Side-chain substitutions in a minibinder against an archaeal START domain protein

The target is the coenzyme Q-binding protein COQ10 START domain-containing protein from a Euryarchaeota archaeon.

Target sequence: MIKNEDYIWEITRKVLINSHISKVWDIISSERHLENFHPFCKKNQIKVWDNDSHADSIEYYNNRILYRNFYNWFEGKGFDLTISDLEGNDSLVFWRLSESDKNTLLSITIKPYIYNKGSKLKNFIPYFAFIRPKLANYLYSVLMGLKHYSETDQTVVRDQFGRHSWFS

Starting binder sequence: SLKEEIEKLEKKLFKRFDKIEKKYDDKYDELDEKQDSFPKAEDDAIVKESALAYIFNFIDFMKDLKKLIKKHQ

A model of the two together, with the target as the first chain:
Amino acid sequence: MIKNEDYIWEITRKVLINSHISKVWDIISSERHLENFHPFCKKNQIKVWDNDSHADSIEYYNNRILYRNFYNWFEGKGFDLTISDLEGNDSLVFWRLSESDKNTLLSITIKPYIYNKGSKLKNFIPYFAFIRPKLANYLYSVLMGLKHYSETDQTVVRDQFGRHSWFS
Amino acid sequence: SLKEEIEKLEKKLFKRFDKIEKKYDDKYDELDEKQDSFPKAEDDAIVKESALAYIFNFIDFMKDLKKLIKKHQ
Repeated sequence: MIKNEDYIWEITRKVLINSHISKVWDIISSERHLENFHPFCKKNQIKVWDNDSHADSIEYYNNRILYRNFYNWFEGKGFDLTISDLEGNDSLVFWRLSESDKNTLLSITIKPYIYNKGSKLKNFIPYFAFIRPKLANYLYSVLMGLKHYSETDQTVVRDQFGRHSWFS
Repeated sequence: SLKEEIEKLEKKLFKRFDKIEKKYDDKYDELDEKQDSFPKAEDDAIVKESALAYIFNFIDFMKDLKKLIKKHQ
């Protein structure tokens, strides 16, 4: 059972994509979509991808592997997923789309598992000094990658929007 | 009791944290609304400035905590 209230803090970043929402949805709802636009994704392998269930894995260029399980799917609007390591550490991720004129406003929200459960007093320094800045930089690269691919149809190359110490 | 006063001080600290979080989320949203692309340099500055705000408020909390403990000795 996934409980949002078990997570102390979250971070949201947004990007305006100069492409129709239907195109952006087609991109992010497709099998292995991370291989097209995610600048740290080496391989995006499918576990299950059908009308009722979505799950995959992301292998980063530093050979780290995380597992995604999509637990809410809002056709044309977004999805909710867990991203997990093999130790059962689950972070929550929320993707949302909305129309902005003829363009798309896309947001990603992350509730990380690390330094983000239990006591605010024990967690706030490592979270705000280290975790949140790293997630902000991560979200920048991923969102700019999605914008680039959606607007140009050109696959994003490794580290196109900067390196990241956790994934590069 | 000392425990109750410490809990009151902690609640005050985390109310300040909530205000910091909202202030800097609003700054990001305001900046994002004015630009077609992701404002990385400005976002990096917002994240750094907010981290310092959390740290300064914690330092103030520690000063108040020291005074509170000293009063109960």

Every structure and every effect on binding described here comes from computation, not from experiment.

The first variant combines F38I and D44E, and its predicted affinity is about that of the starting design. In the binder's loop, Phe38 lies against target Arg13, Tyr140 and Met144. Ile38 trades that packing for a backbone hydrogen bond to Tyr140, while binder Ser37 meets Met144, perhaps in compensation. Binder position 44 only grazes target Asn137 with either acid. The starting design remains the current lead.

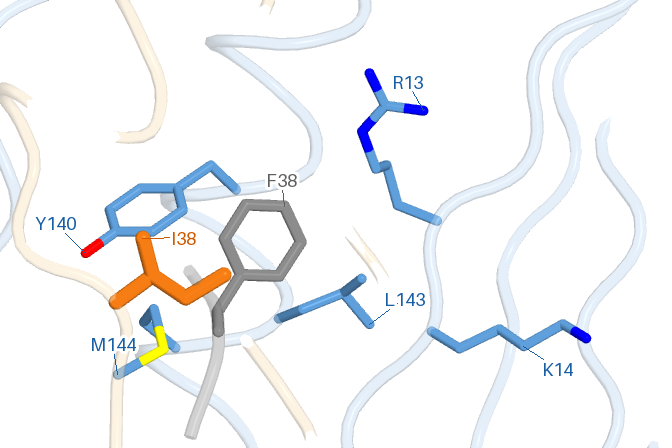
F38I, with the old side chain in gray, the new one in orange, and target residues including Arg13, Tyr140 and Met144 in blue. Dashes in these pictures mark polar contacts in a single prediction; a bond that most other predictions lack is treated as absent in the text.

With L13V and D25E in the first helix, predicted binding falls. Binder Leu13 has little contact with target Leu121, whereas Asp25 forms a salt bridge with target Arg132. The longer glutamate may fit that pairing poorly, but the variant cannot be placed reliably on the target, and either substitution could be responsible.

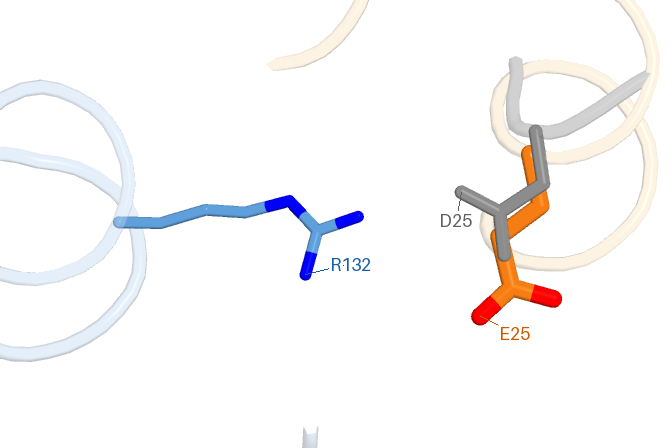
D25E beside target Arg132, with the variant laid onto the current lead's pose.

Carrying Y28A, the modelled complex appears less stable than that of the current lead. Tyr28, in the binder's first helix, rests against target Arg13 and hydrogen-bonds to the backbone of target Lys14. No dependable pose emerges for the variant, but removal of the ring and its hydroxyl is the likely cost.

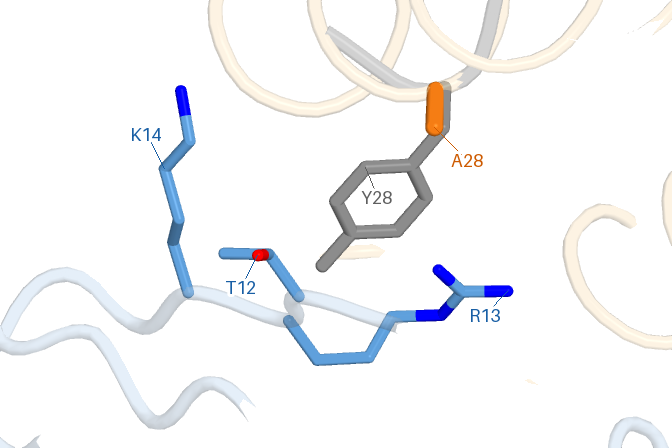
Y28A superimposed on the current lead's pose, near target Thr12, Arg13 and Lys14.

For the variant with D18A and D29E, computed binding is weaker than that of the current lead. In the first helix, Asp18 only brushes target Lys120, while Asp29 makes a salt bridge with target Lys14. Keeping the charge at position 29 does not protect this pair of substitutions, and an uncertain pose leaves the cause open.

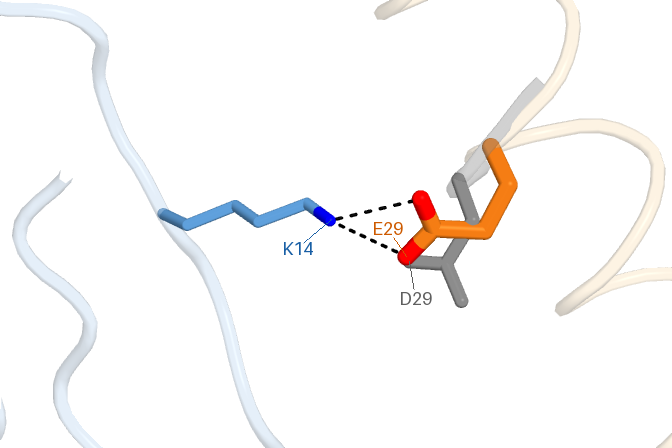
D29E beside target Lys14.

Per the model, D36Q with K40L probably lowers affinity. Loop residue Asp36 hydrogen-bonds to target Asn18 and has a backbone hydrogen bond with target Lys147. Lys40, in the second helix, bonds to target Asn137 and lies against Tyr140. Leucine cannot make side-chain hydrogen bonds, which may matter, although the new contacts are unresolved.

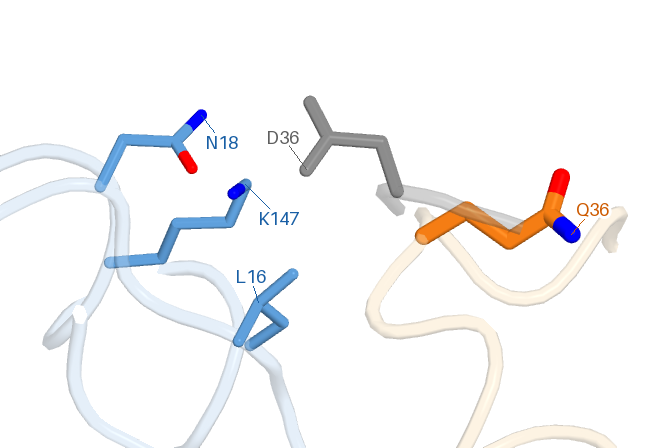
D36Q overlaid on the current lead's pose, near target Leu16, Asn18 and Lys147.

At the same positions, D36N with K40H probably impairs recognition of the target, according to the model. Both new side chains can form hydrogen bonds, yet the binder again has no reliable placement. Polarity alone seems insufficient to replace the charge or geometry of its Asp36 and Lys40 together.

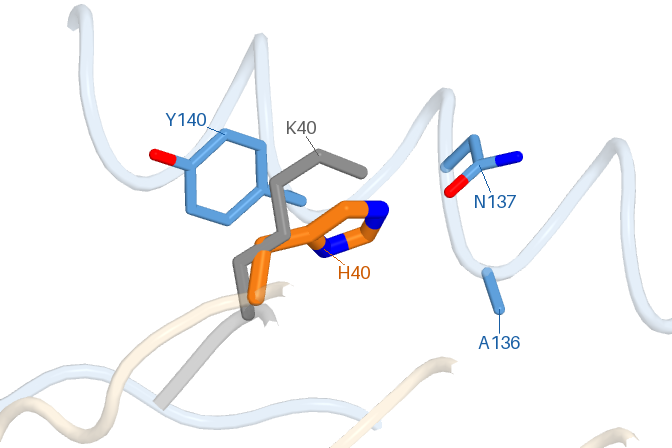
K40H laid onto the current lead's pose, near target Ala136, Asn137 and Tyr140.

D43H moves predicted affinity up. Asp43, in the second helix, forms a salt bridge with target Arg13. His43 instead lies against target Ala136 and Tyr140 and hydrogen-bonds to Asn137, suggesting that a polar ring suits this stretch of target helix. Binder Phe38 and Lys40 gain backbone hydrogen bonds to Tyr140, and binder Glu21 replaces Asp25 as the partner of target Arg132. Binder Tyr28 loses its bond to target Lys14. This variant becomes the current lead.

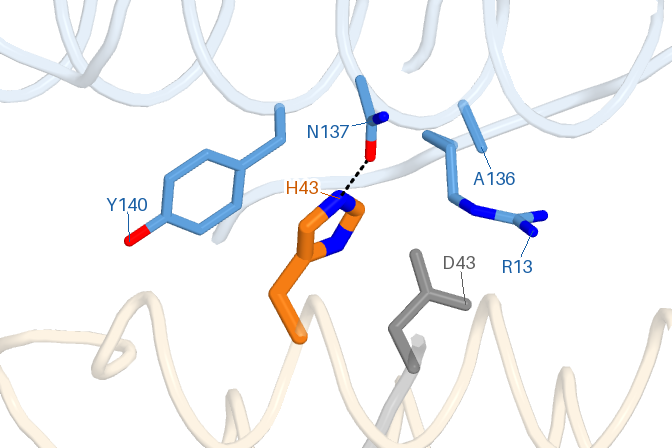
D43H among target Arg13, Ala136, Asn137 and Tyr140.

With L13F and F58V in place, computed binding falls. Binder Phe13 reaches target Phe124, and Val58 in the second helix still touches target Phe124 and Ile125, as Phe58 does. However, binder Tyr54 loses contact with Phe124, and binder Ile55 with target Ala129. The second helix may sit less snugly, through either added bulk at 13 or lost bulk at 58.

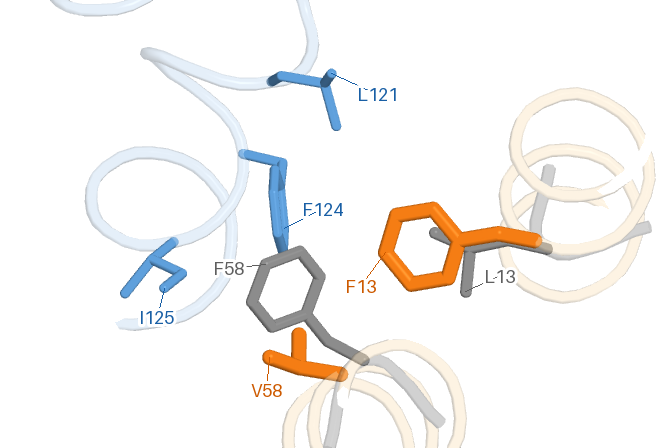
F58V and L13F near target Leu121, Phe124 and Ile125.

Carrying K40W and H43W, the modelled complex appears far less stable than that of the current lead. Binder Lys40 and His43 both lie against target Tyr140, and His43 also bonds to target Asn137. Two bulky indoles may crowd this surface and disrupt that bond, though there is no trustworthy pose to confirm it.

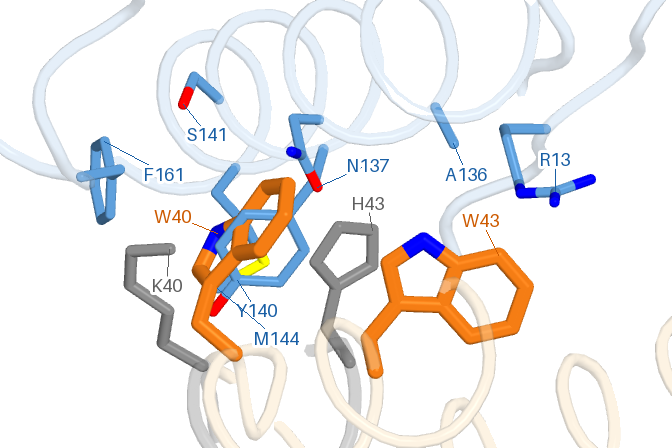
K40W and H43W superimposed on the current lead's pose, with target residues including Ala136, Asn137 and Tyr140.

The variant with D32V and A51R is predicted to bind far more strongly than the current lead. Both old side chains make only marginal contact. Val32, in the first helix, now settles against target Lys14 and Val15. Arg51, in the second, lies along target Ala129 and Pro133 and hydrogen-bonds to the Ala129 backbone. Binder Leu13 and Phe14 also reach target Phe124, although Asp36 loses its hydrogen bonds. Nonpolar surface at 32 and longer reach at 51 may each help, and both are carried forward.

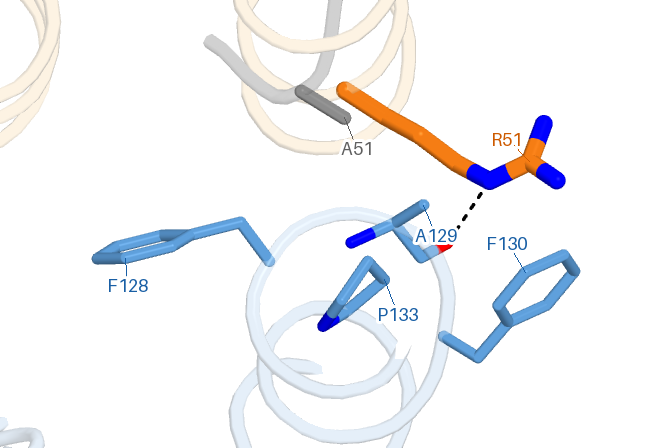
A51R beside target Phe128, Ala129, Phe130 and Pro133.

F14N with K40T sends predicted affinity sharply down. Phe14, in the first helix, covers target Lys120 and Phe124, which the small, polar Asn14 scarcely reaches. Binder Thr40 still touches target Tyr140 but lacks the backbone hydrogen bond seen with lysine, and binder His43 slips from target Ala136. Losses at both sites may contribute.

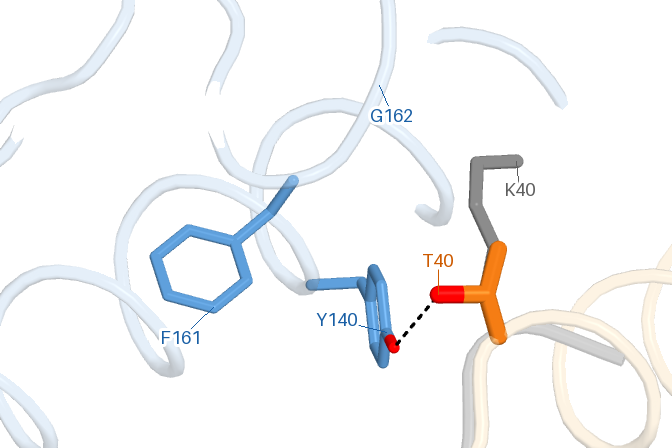
K40T near target Tyr140, Phe161 and Gly162.

With F58W in place, predicted binding stays about level. Binder Trp58 contacts target Phe124 and Ile125 just as phenylalanine does. This hydrophobic patch seems to accept a larger ring without rewarding it, and the current lead keeps Phe58.

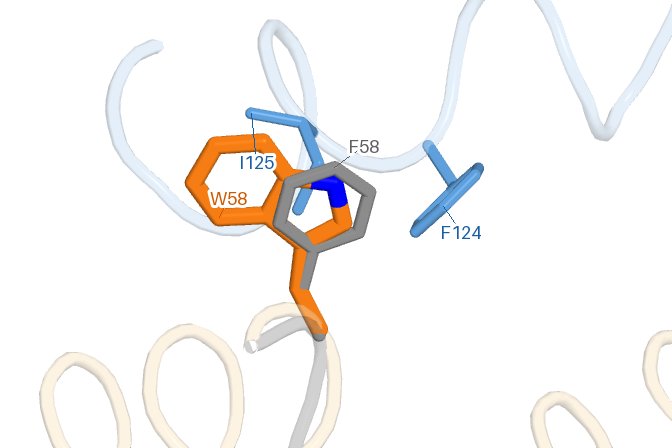
F58W beside target Phe124 and Ile125.

Carrying D36G, the modelled complex appears about as stable as that of the current lead, in which Asp36 has no persistent target contact. Gly36 makes a backbone-to-backbone hydrogen bond with target Leu16, but binder Gln35 loses its packing against that residue. The two effects may cancel, and the substitution is not adopted here.

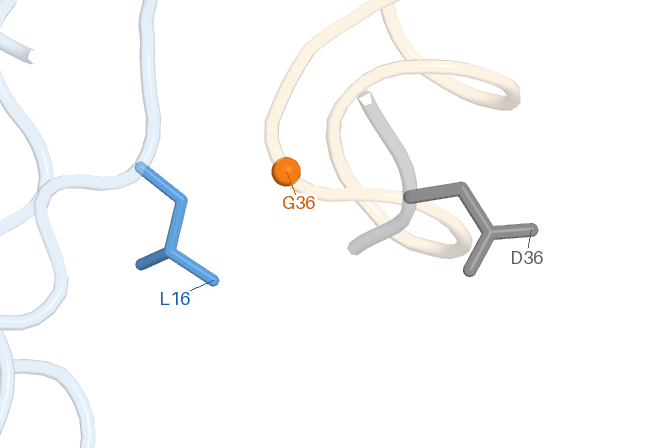
D36G beside target Leu16, with the old binder laid onto the new pose.

For the variant with H43D and R51A, computed binding is far weaker than that of the current lead. Binder Asp43 returns to target Arg13, giving up the histidine's contacts around target Asn137, and Ala51 lacks the arginine's hold on target Ala129 and Pro133. Binder Val32 is still present, so it cannot sustain the predicted gains by itself.

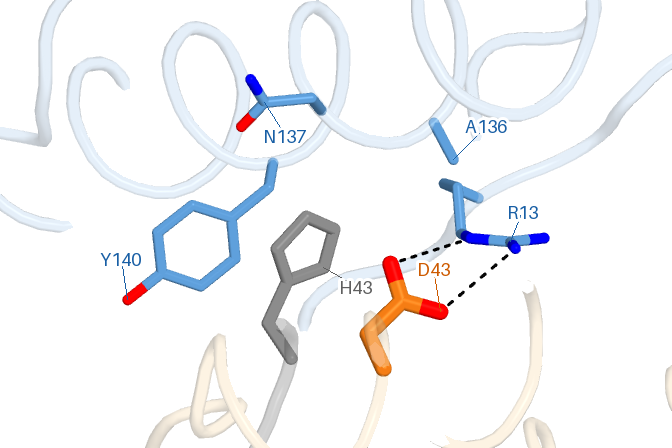
H43D among target Arg13, Ala136, Asn137 and Tyr140.

Per the model, Y28P with F38I probably lowers affinity. Binder Pro28 still touches target Arg13, while Ile38 keeps the backbone bond to target Tyr140 but loses the ring's packing against Tyr140 and Met144. Proline tends to distort helices, and F38I is tolerated in the first variant, so Pro28 is the likelier cause, although it is not tested alone.

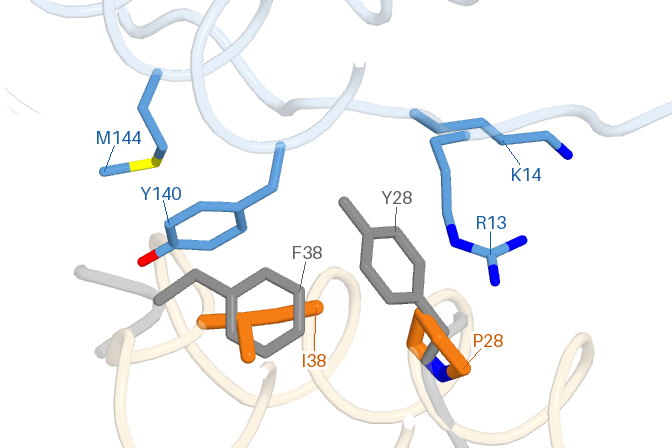
F38I and Y28P near target Arg13, Lys14, Tyr140 and Met144.

The model indicates that F38V probably enhances recognition of the target. Binder Val38 gives up target Met144 but, unlike isoleucine, keeps both the packing and the backbone bond with target Tyr140. Nearby, binder Asp36 regains its hydrogen bonds with target Asn18 and Lys147. The smaller side chain may let the loop settle more favorably, and this variant becomes the current lead.

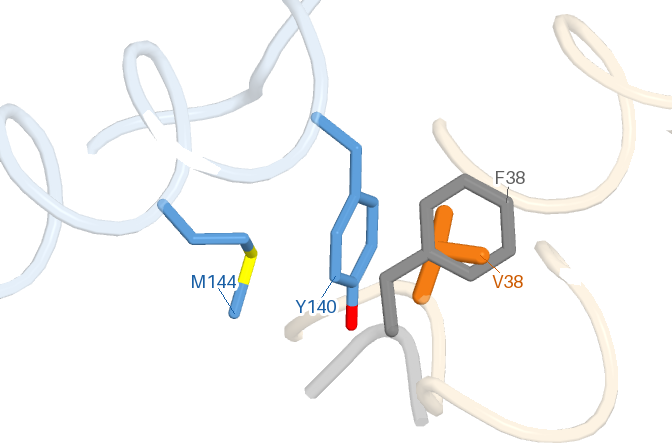
F38V beside target Tyr140 and Met144.

F17G with D36G moves predicted affinity up. In the first helix, Gly17 surrenders the ring's packing against target Phe124 and Phe128, while binder Tyr54 gains contact with Phe124 and binder Phe61 with target Leu121. In the loop, Gly36 exchanges the aspartate's bonds to target Asn18 and Lys147, including a salt bridge, for a backbone bond with target Leu16. It also removes a negative charge close to target Glu151. Relief of repulsion and repacking may both help, but D36G alone is neutral in an earlier background, so neither substitution can take the credit. Both are kept.

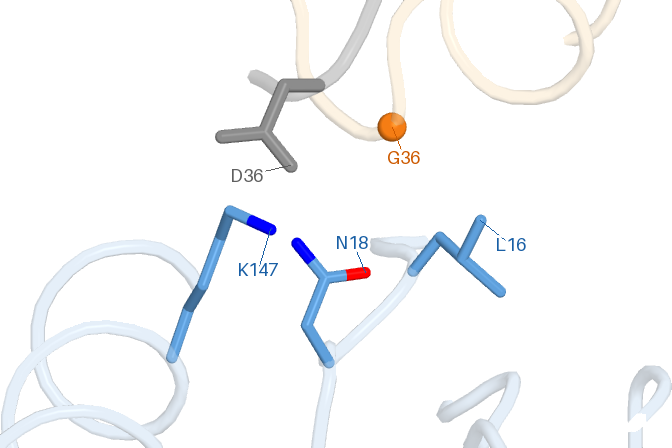
D36G near target Leu16, Asn18 and Lys147.

The best design overall carries F17G, D32V, D36G, F38V, D43H and A51R. Its interface is modelled with confidence, and its predicted binding is far stronger than that of the starting design.

Final binder sequence: SLKEEIEKLEKKLFKRGDKIEKKYDDKYDELVEKQGSVPKAEHDAIVKESRLAYIFNFIDFMKDLKKLIKKHQ

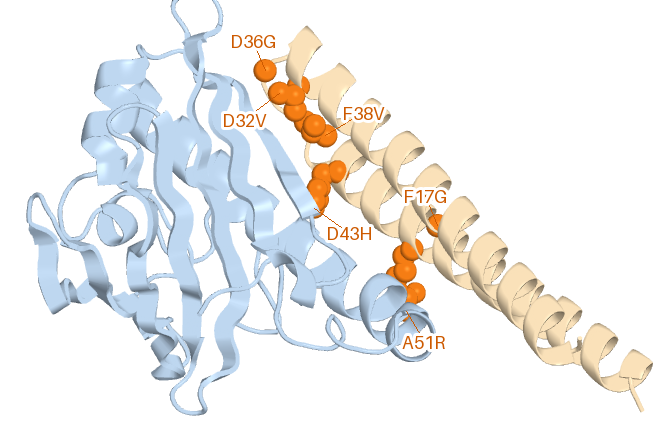
The whole final complex, with the target in pale blue, the binder in pale orange, and side chains that differ from the start as orange spheres.

The predictions favor a binder that covers target Leu121, Phe124, Ile125 and Phe128 with hydrophobic side chains, here Leu13, Phe14, Tyr54, Phe61 and an aromatic residue at 58. A ring at binder position 17 is dispensable, at least alongside Gly36. Along the second helix, they favor Arg51 reaching the backbone of target Ala129, His43 bonding to target Asn137, and Lys40 lying against target Tyr140.

In the first helix, the favored design keeps acidic residues at 21, 25 and 29 opposite target Arg132, Arg13 and Lys14, with Tyr28 and Val32 providing packing. Its loop uses small residues, Gly36 and Val38, that make backbone hydrogen bonds with target Leu16 and Tyr140. The predictions disfavor alanine at binder position 28. With less certainty, because the substitutions come in pairs, they also disfavor proline at 28, longer acids at 25 and 29, a small polar residue at 14, valine at 58, replacement of Lys40, and tryptophan at 43.